The target is a type II toxin-antitoxin system RelE/ParE family toxin from a Saprospiraceae bacterium: MEIRFAKTATFDLNNILEYHSNEWGEKAAVKFQSKLEHLMNLISSNSYLGVLENSWNRIYGILLIKNVRVYYRIRDEKLIIPALKTESLTKIPYTKASIKIKI

The starting design is a minibinder of 71 residues: MSMLDALHELVARRLGLDPDPNYITFPKSSKETLEEIIKEAEELVKETGNKVEARIIRFFIRFYESLLRNQ

The two are predicted to dock like this:
């Protein structure tokens, strides 16, 4: 199946790779890229591995790693990736602040 | 113009398509076409001074290579 990667998704990828490189080093960023390549190959071979997240827009979601979800849709035998989304950002900062206050 | 825009225009030009401004495409193309895209994309990696752009372009190169292997 042909894959189309939206330019908006390249900005998401850039931001995620930069975050991983800054937090855990270049090796972690390379590992993330390898996982994304593997996932893209899997969904191109079996397009219905994801969970239907939005039936109106026919958007599927699939977890790539903890806190990172890949979104895609299937149209005209093409797999279109419009976004990668980082989850739980709001909760993570609140939880860390709560831990500090208790100490 | 970013190297990602250059990659998008490269791919569209090699496929004989008007570029879709919103997508970088991984088409089912001939082996020869995919090899030319990879060769030119590798030159874009050498031209960029931006490590993040180089990383993204290398990701796309790897994906084009996987398309070759799956044909």
């Amino acid at each position: 199946m042909e894959i189309r990667f939206a330019k908006t998704a390249t900005f998401d990828l850039n931001n995620i790779l930069e975050y991983h490189s800054n937090e855990w080093g270049e090796k972690a960023a390379v590992k993330f890229q390898s996982k994304l390549e593997h996932l893209m190959n899997l969904i191109s071979s079996n397009s219905y591995l994801g969970v239907l997240e939005n039936s109106w827009n026919r958007i599927y979601g699939i977890l790539l790693i903890k806190n990172v979800r890949v979104y895609y849709r299937i149209r005209d035998e093409k797999l279109i990736i419009p976004a990668l989304k980082t989850e739980s950002l709001t909760k993570i900062p609140y939880t860390k602040a709560s831990i500090k206050i208790k100490i | 113009m970013s190297m990602l825009d250059a990659l998008h225009e490269l791919v569209a030009r090699r496929l004989g398509l008007d570029p879709d401004p919103n997508y970088i495409t991984f088409p089912k193309s001939s082996k020869e076409t995919l090899e030319e895209i990879i060769k030119e994309a590798e030159e874009l990696v050498k031209e960029t001074g931006n490590k993040v752009e180089a990383r993204i372009i290398r990701f796309f190169i790897r994906f084009y290579e996987s398309l070759l292997r799956n044909q």

The site on the target combines an exposed strand edge with a neighboring helical surface. The binder's short strand pairs with that edge, its I24 and F26 forming backbone hydrogen bonds to target F5 and I3. The binder's third helix lies across target L13, N14, L17, L36 and M40, while its first helix meets target K7. All structures and binding outcomes here are computed, and none has been measured.

Each candidate is compared with the baseline, the best design up to that point.

## Candidate 1: S66K

Binder S66, late in the third helix, only grazes target N41. With lysine in its place, predicted affinity increases. K66 forms a salt bridge with target E37, so the gain probably comes from a long, positive side chain reaching a carboxylate that serine leaves unused. The mutation joins the baseline.

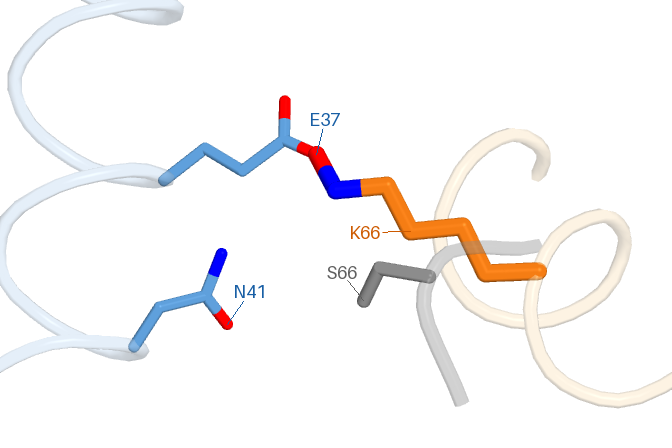
S66K near target E37 and N41, with the old side chain gray, the new one orange and target residues blue. Dashes in these pictures mark polar contacts in a single prediction; the text goes by what most predictions agree on, which may be fewer bonds.

## Candidate 2: E53D

This mutation shortens an acidic side chain in the third helix that makes marginal contact with target N14. Predicted affinity decreases, and E53 stays. No reliable pose emerges, so contacts cannot explain the loss, although aspartate's weaker preference for helices may contribute.

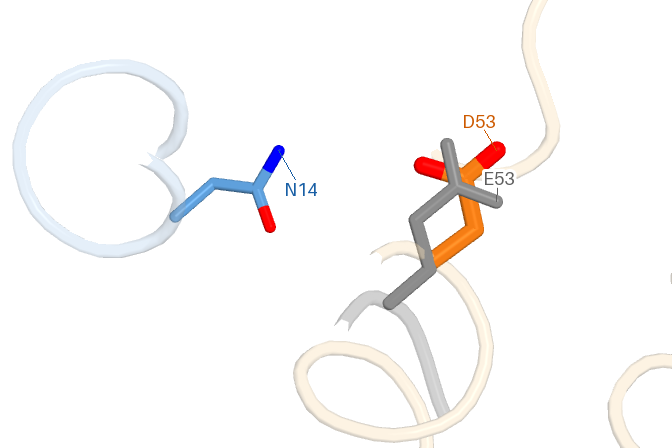
E53D beside target N14.

## Candidate 3: F26W and F63K

Binder F26 pairs with target I3 and packs against it, while F63 in the third helix rests on target E37 and M40. Changing both causes a large decrease in predicted affinity, and neither mutation is kept. The complex cannot be modelled with confidence. Tryptophan may crowd the strand, or lysine may bring charge into a nonpolar region; the effects cannot be separated.

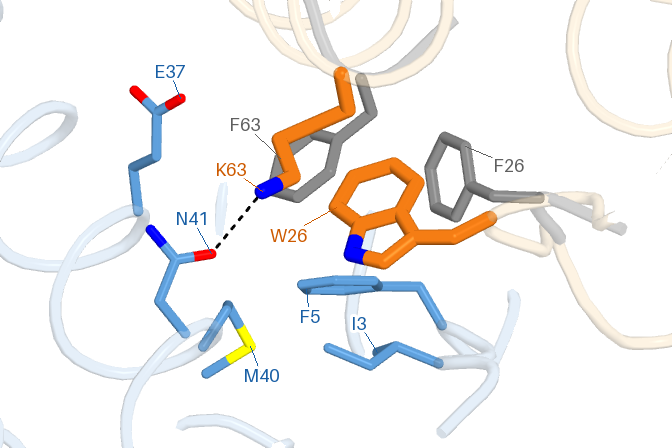
F26W and F63K with target I3, F5, E37, M40 and N41.

## Candidate 4: F26I and I56L

Here the ring against target I3 becomes a branched aliphatic group, and binder I56, which touches target L13, N14 and L17 from the third helix, becomes its isomer. Predicted affinity decreases, leaving the baseline as it is. There is no trustworthy pose to inspect, but since both replacements are hydrophobic, shape probably matters at one or both positions.

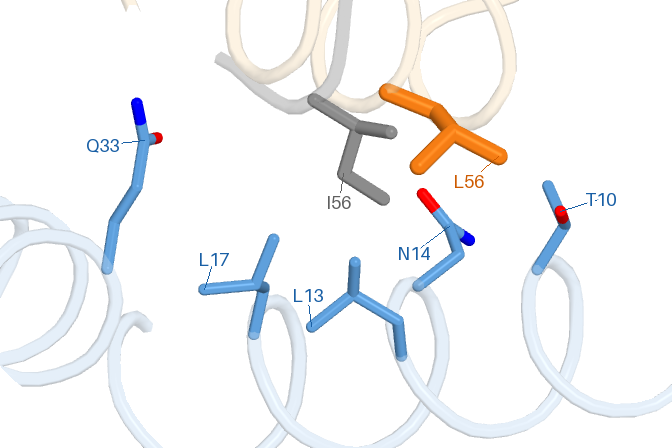
I56L among target T10, L13, N14, L17 and Q33.

## Candidate 5: R55M

In the third helix, R55 lies against target E26 and A29 and shares a backbone hydrogen bond with target Q33. Methionine increases predicted affinity greatly and is carried forward. M55 makes the same contacts, so they do not explain the gain. One possibility is that this position mainly uses the nonpolar stem of arginine, which methionine imitates without the cost of partly burying a charge.

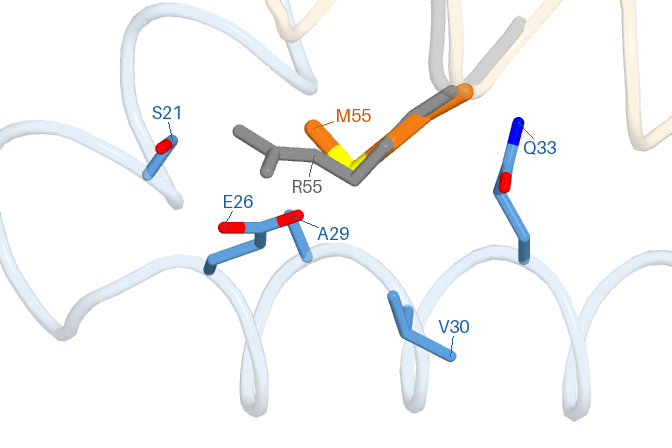
R55M with target S21, E26, A29, V30 and Q33.

## Candidate 6: P21A, I24L, F26L and F59I

Binder P21, in a loop, brushes target K7, and I24 and F26 pair with and pack against target F5 and I3. Binder F59, in the third helix, covers target L13, Q33, L36 and E37. Together the mutations decrease predicted affinity sharply and are discarded.

The strand's backbone pairing survives, but A21 has no steady partner, L24 stops packing against target F5, and I59 reaches only target Q33. Lost side-chain packing is a likely cause, though no single mutation can be blamed.

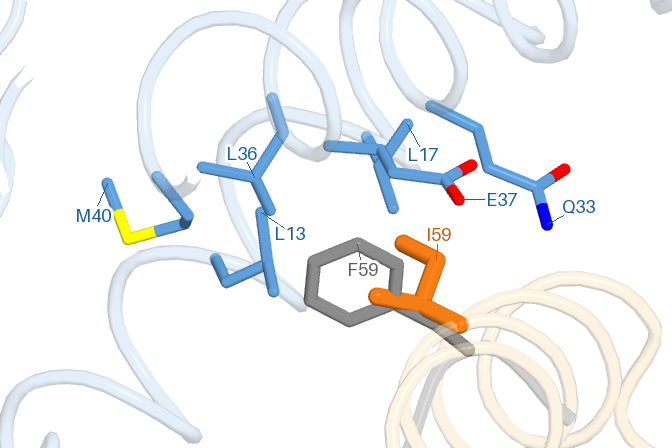
F59I facing target L13, L17, Q33, L36, E37 and M40.

## Candidate 7: F26L

Now the strand phenylalanine against target I3 is changed alone. The result is a large decrease in predicted affinity, so F26 remains. L26 keeps both the backbone bond and the packing with target I3, yet nearby binder I24 loses its packing against target F5, and binder T25 its hydrogen bond to target E2. The ring may seat the whole strand in a way that leucine cannot.

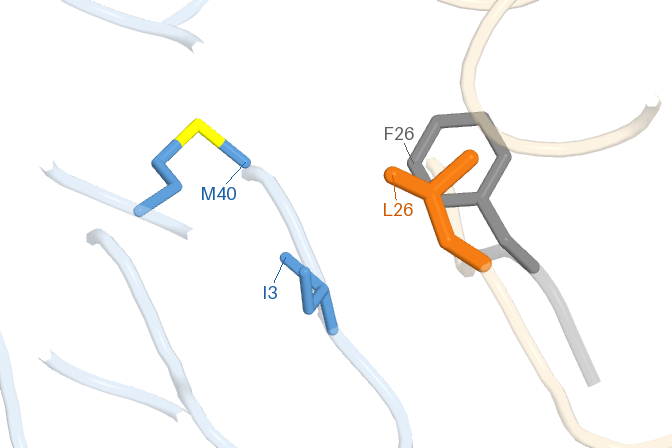
F26L beside target I3 and M40.

## Candidate 8: L4M, H8I, V52R and F60A

In the first helix, L4 touches target T10, F11 and N14, and H8 touches target K7 and hydrogen-bonds to T10. In the third, V52 meets target N14, L17 and E18, and F60 meets target F5 and T10. Predicted affinity is essentially unchanged, and the baseline stands.

R52 gains a salt bridge to target E18 and hydrogen bonds with N14 and N15. Meanwhile M4 packs against target K7 and T10, I8 retains only a glancing contact, and A60 has no steady one. Gains and losses may be cancelling.

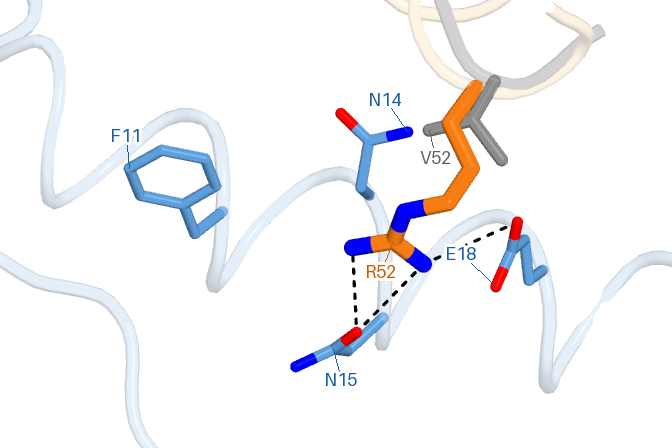
V52R with target F11, N14, N15 and E18, the old binder laid onto the new pose.

## Candidate 9: Y23L

Y23 begins the binder's strand and lies against target R4 and I103. Predicted affinity decreases with leucine, which is not adopted. L23 touches target A6 instead, suggesting that a compact aliphatic group cannot span the surface covered by the flat ring.

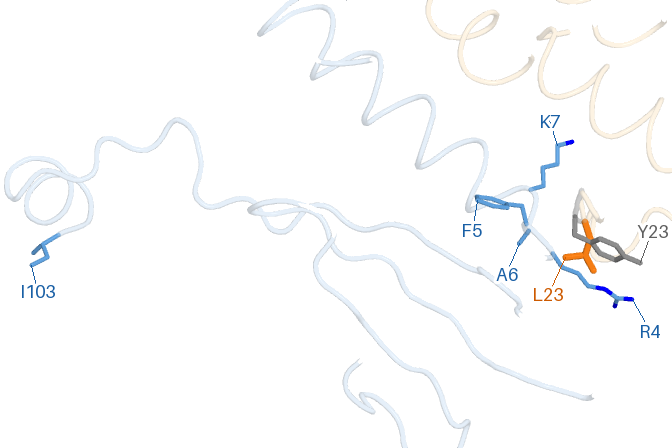
Y23L near target R4, F5, A6, K7 and I103.

## Candidate 10: L4G and Y23E

These mutations remove the first-helix side chain that meets target T10, F11 and N14, and replace the ring against target R4 and I103 with an acid. Predicted affinity decreases steeply, and both are dropped. E23 packs against target R4 and A6 and forms a salt bridge with R4, whereas G4 scarcely reaches target T10. The new charge pair apparently cannot repay the lost packing, and glycine may also loosen the helix.

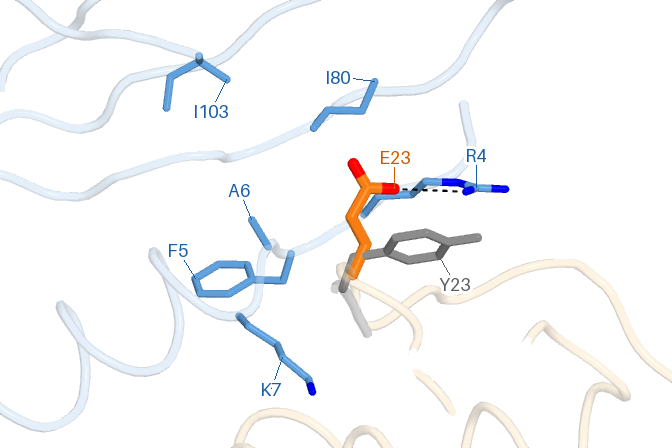
Y23E with target R4, F5, A6, K7, I80 and I103.

## Candidate 11: Y23K

The same tyrosine, resting on target R4 and I103, becomes lysine. A large decrease in predicted affinity follows, and Y23 is retained. K23 finds no lasting contact, the pose shifts, and the backbone bonds from binder N22 and I24 to target K7 and F5 disappear. Repulsion from target R4 may contribute, but the leucine and glutamate candidates also fare poorly, which points to the missing ring as a shared cause.

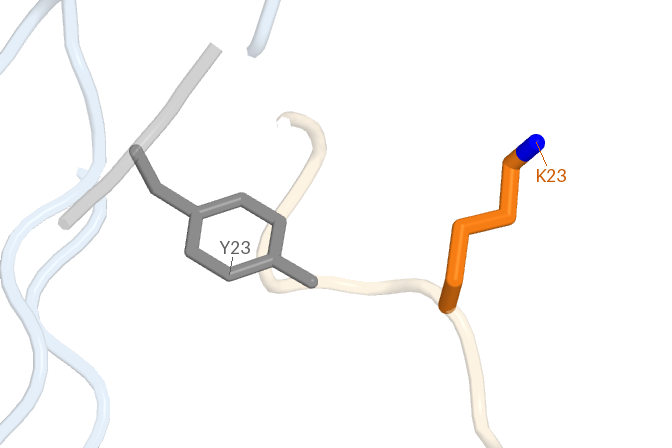
Y23K, with the old binder laid onto the new pose and no target residue close enough to draw.

## Candidate 12: D5E and N22W

Both binder positions engage target K7: D5 through a salt bridge from the first helix, and N22 through a backbone hydrogen bond from the loop. Predicted affinity increases, and the pair enters the baseline. E5 preserves the salt bridge, while W22 spreads over target A6, K7, T10 and F11. The broad indole surface is a plausible source of the gain, although neither mutation is tested alone.

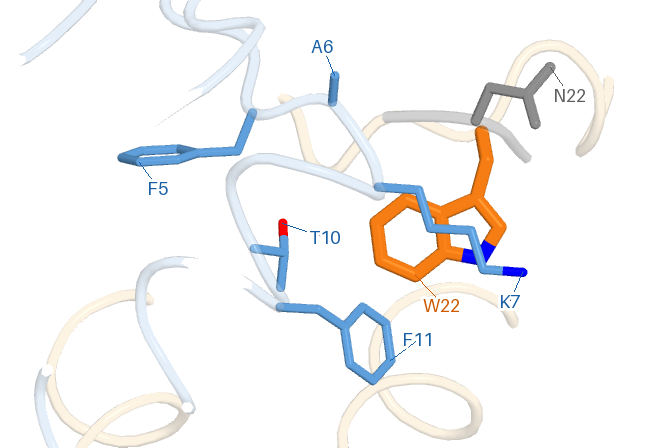
N22W against target F5, A6, K7, T10 and F11.

## Candidate 13: F26L

Leucine is tried at position 26 in the updated baseline, where the binder's ring touches target F5 as well as I3. Predicted affinity again decreases greatly, so phenylalanine stays. L26 holds on to target I3 but loses F5, and binder W22 no longer packs against target K7 and T10. The same result in two backgrounds strengthens the inference that this ring supports the surrounding interface.

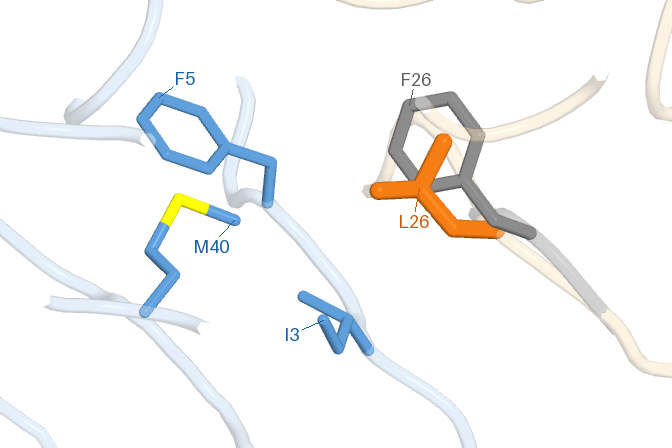
F26L with target I3, F5 and M40.

## Candidate 14: P27R, V52S, I56V and F63L

Binder P27, just after the strand, touches target E2. Along the third helix, V52 contacts target N14, L17 and E18; I56 contacts target L13, N14 and L17; and F63 contacts target I3, E37 and M40. This combination increases predicted affinity, and all four mutations are carried forward.

R27 forms a salt bridge with target E2, despite lying near the like charge of target R4, and S52 hydrogen-bonds to target N14. V56 still meets target L13 and N14, while L63 keeps only target E37. The new polar bonds may outweigh the reduced packing, but the credit belongs to the set.

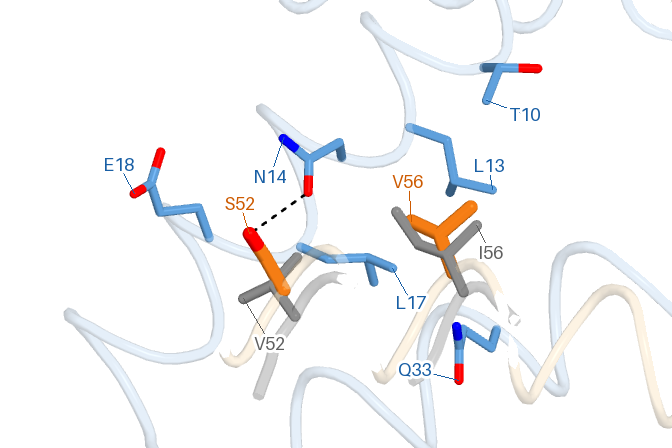
I56V and V52S with target T10, L13, N14, L17, E18 and Q33.

## Candidate 15: F59N

The third-helix ring covering target L13, Q33, L36 and E37 becomes a small amide. Predicted affinity decreases markedly, and the mutation is rejected. No dependable binding arrangement is found. Asparagine presumably offers too little nonpolar surface to cover the two target leucines.

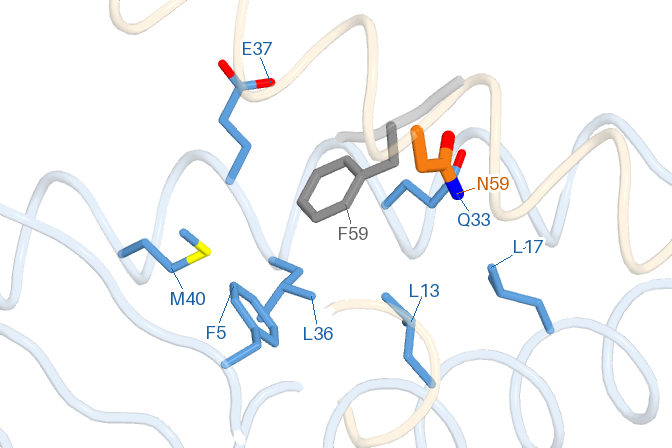
F59N laid onto the earlier design's pose, with target F5, L13, L17, Q33, L36, E37 and M40.

## Candidate 16: E5I and V56M

In this baseline, binder E5 rests on target F11, and binder V56 on target L13 and N14. The two mutations decrease predicted affinity and are not kept. I5 still touches target F11 and M56 adds target T10 and L17, while binder K66 loses a hydrogen bond to target N41. These contacts give no clear explanation, though methionine might crowd the helix or isoleucine might be too exposed.

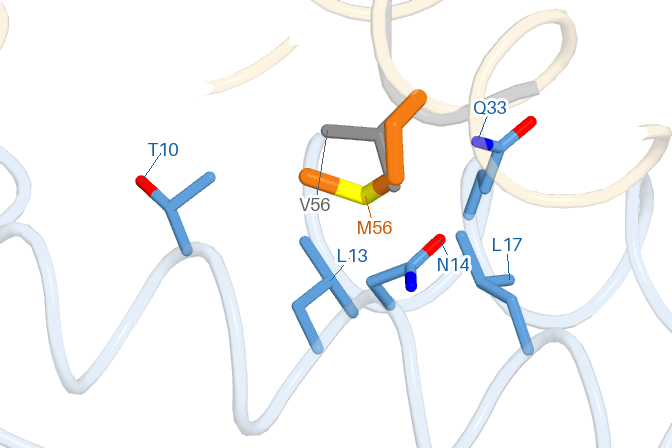
V56M among target T10, L13, N14, L17 and Q33.

## Candidate 17: V56I and F59L

Binder V56 touches target L13 and N14, and one turn away F59 touches target L13, Q33, L36 and E37. With both changed, predicted affinity decreases by a wide margin, and the baseline holds. I56 regains target L17, but L59 loses target L13. Since earlier baselines accommodate I56, and every candidate lacking F59 fares badly, the missing ring is the likelier cause.

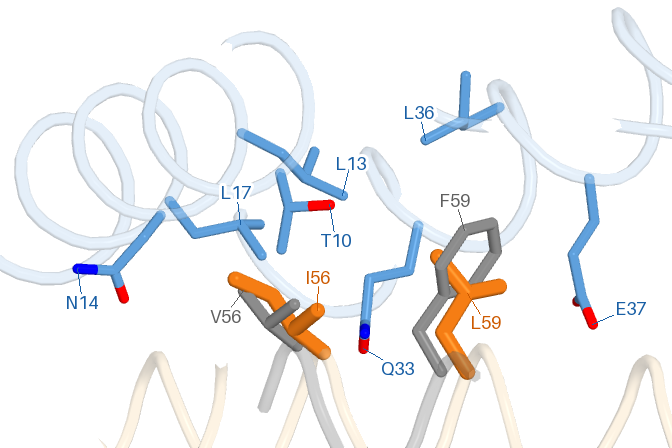
F59L and V56I with target T10, L13, N14, L17, Q33, L36 and E37.

## The resulting design

The best design carries D5E, N22W, P27R, V52S, R55M, I56V, F63L and S66K. Its predicted affinity is far higher than that of the starting design, and its interface is modelled with confidence.

Its sequence is: MSMLEALHELVARRLGLDPDPWYITFRKSSKETLEEIIKEAEELVKETGNKSEAMVIRFFIRLYEKLLRNQ

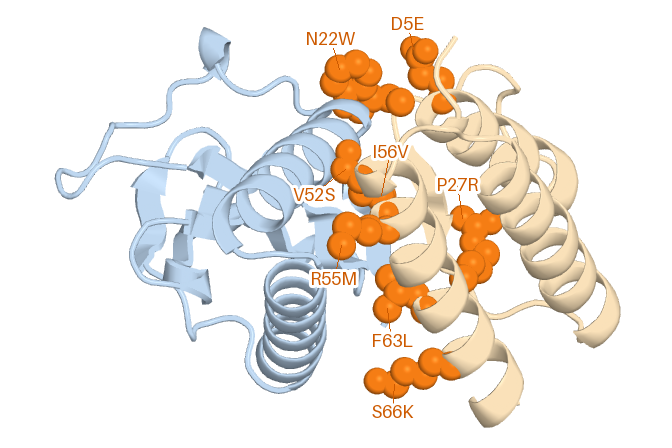
The final complex, with the target pale blue, the binder pale orange and side chains that differ from the start as orange spheres.

## What this target wants

The predictions favor a binder whose strand pairs with target I3 and F5, supported by well-placed aromatic rings. Binder Y23 lies over target R4, F26 against target I3 and F5, and F59 against target L13 and L36. At binder position 55, beside target E26 and A29, uncharged methionine is strongly preferred to arginine.

Around this center, the predictions favor lysine at binder position 66, near target E37 and N41. With support only from combined mutations, they also favor tryptophan at 22 over target A6 and K7, arginine at 27 facing target E2, and serine at 52 bonding to target N14.

They argue against replacing the rings at binder positions 23, 26 and 59, even with leucine, and against shortening E53 to aspartate. An added salt bridge or a longer side chain does not by itself ensure higher predicted affinity, and the gains seen here all come with those three rings in place.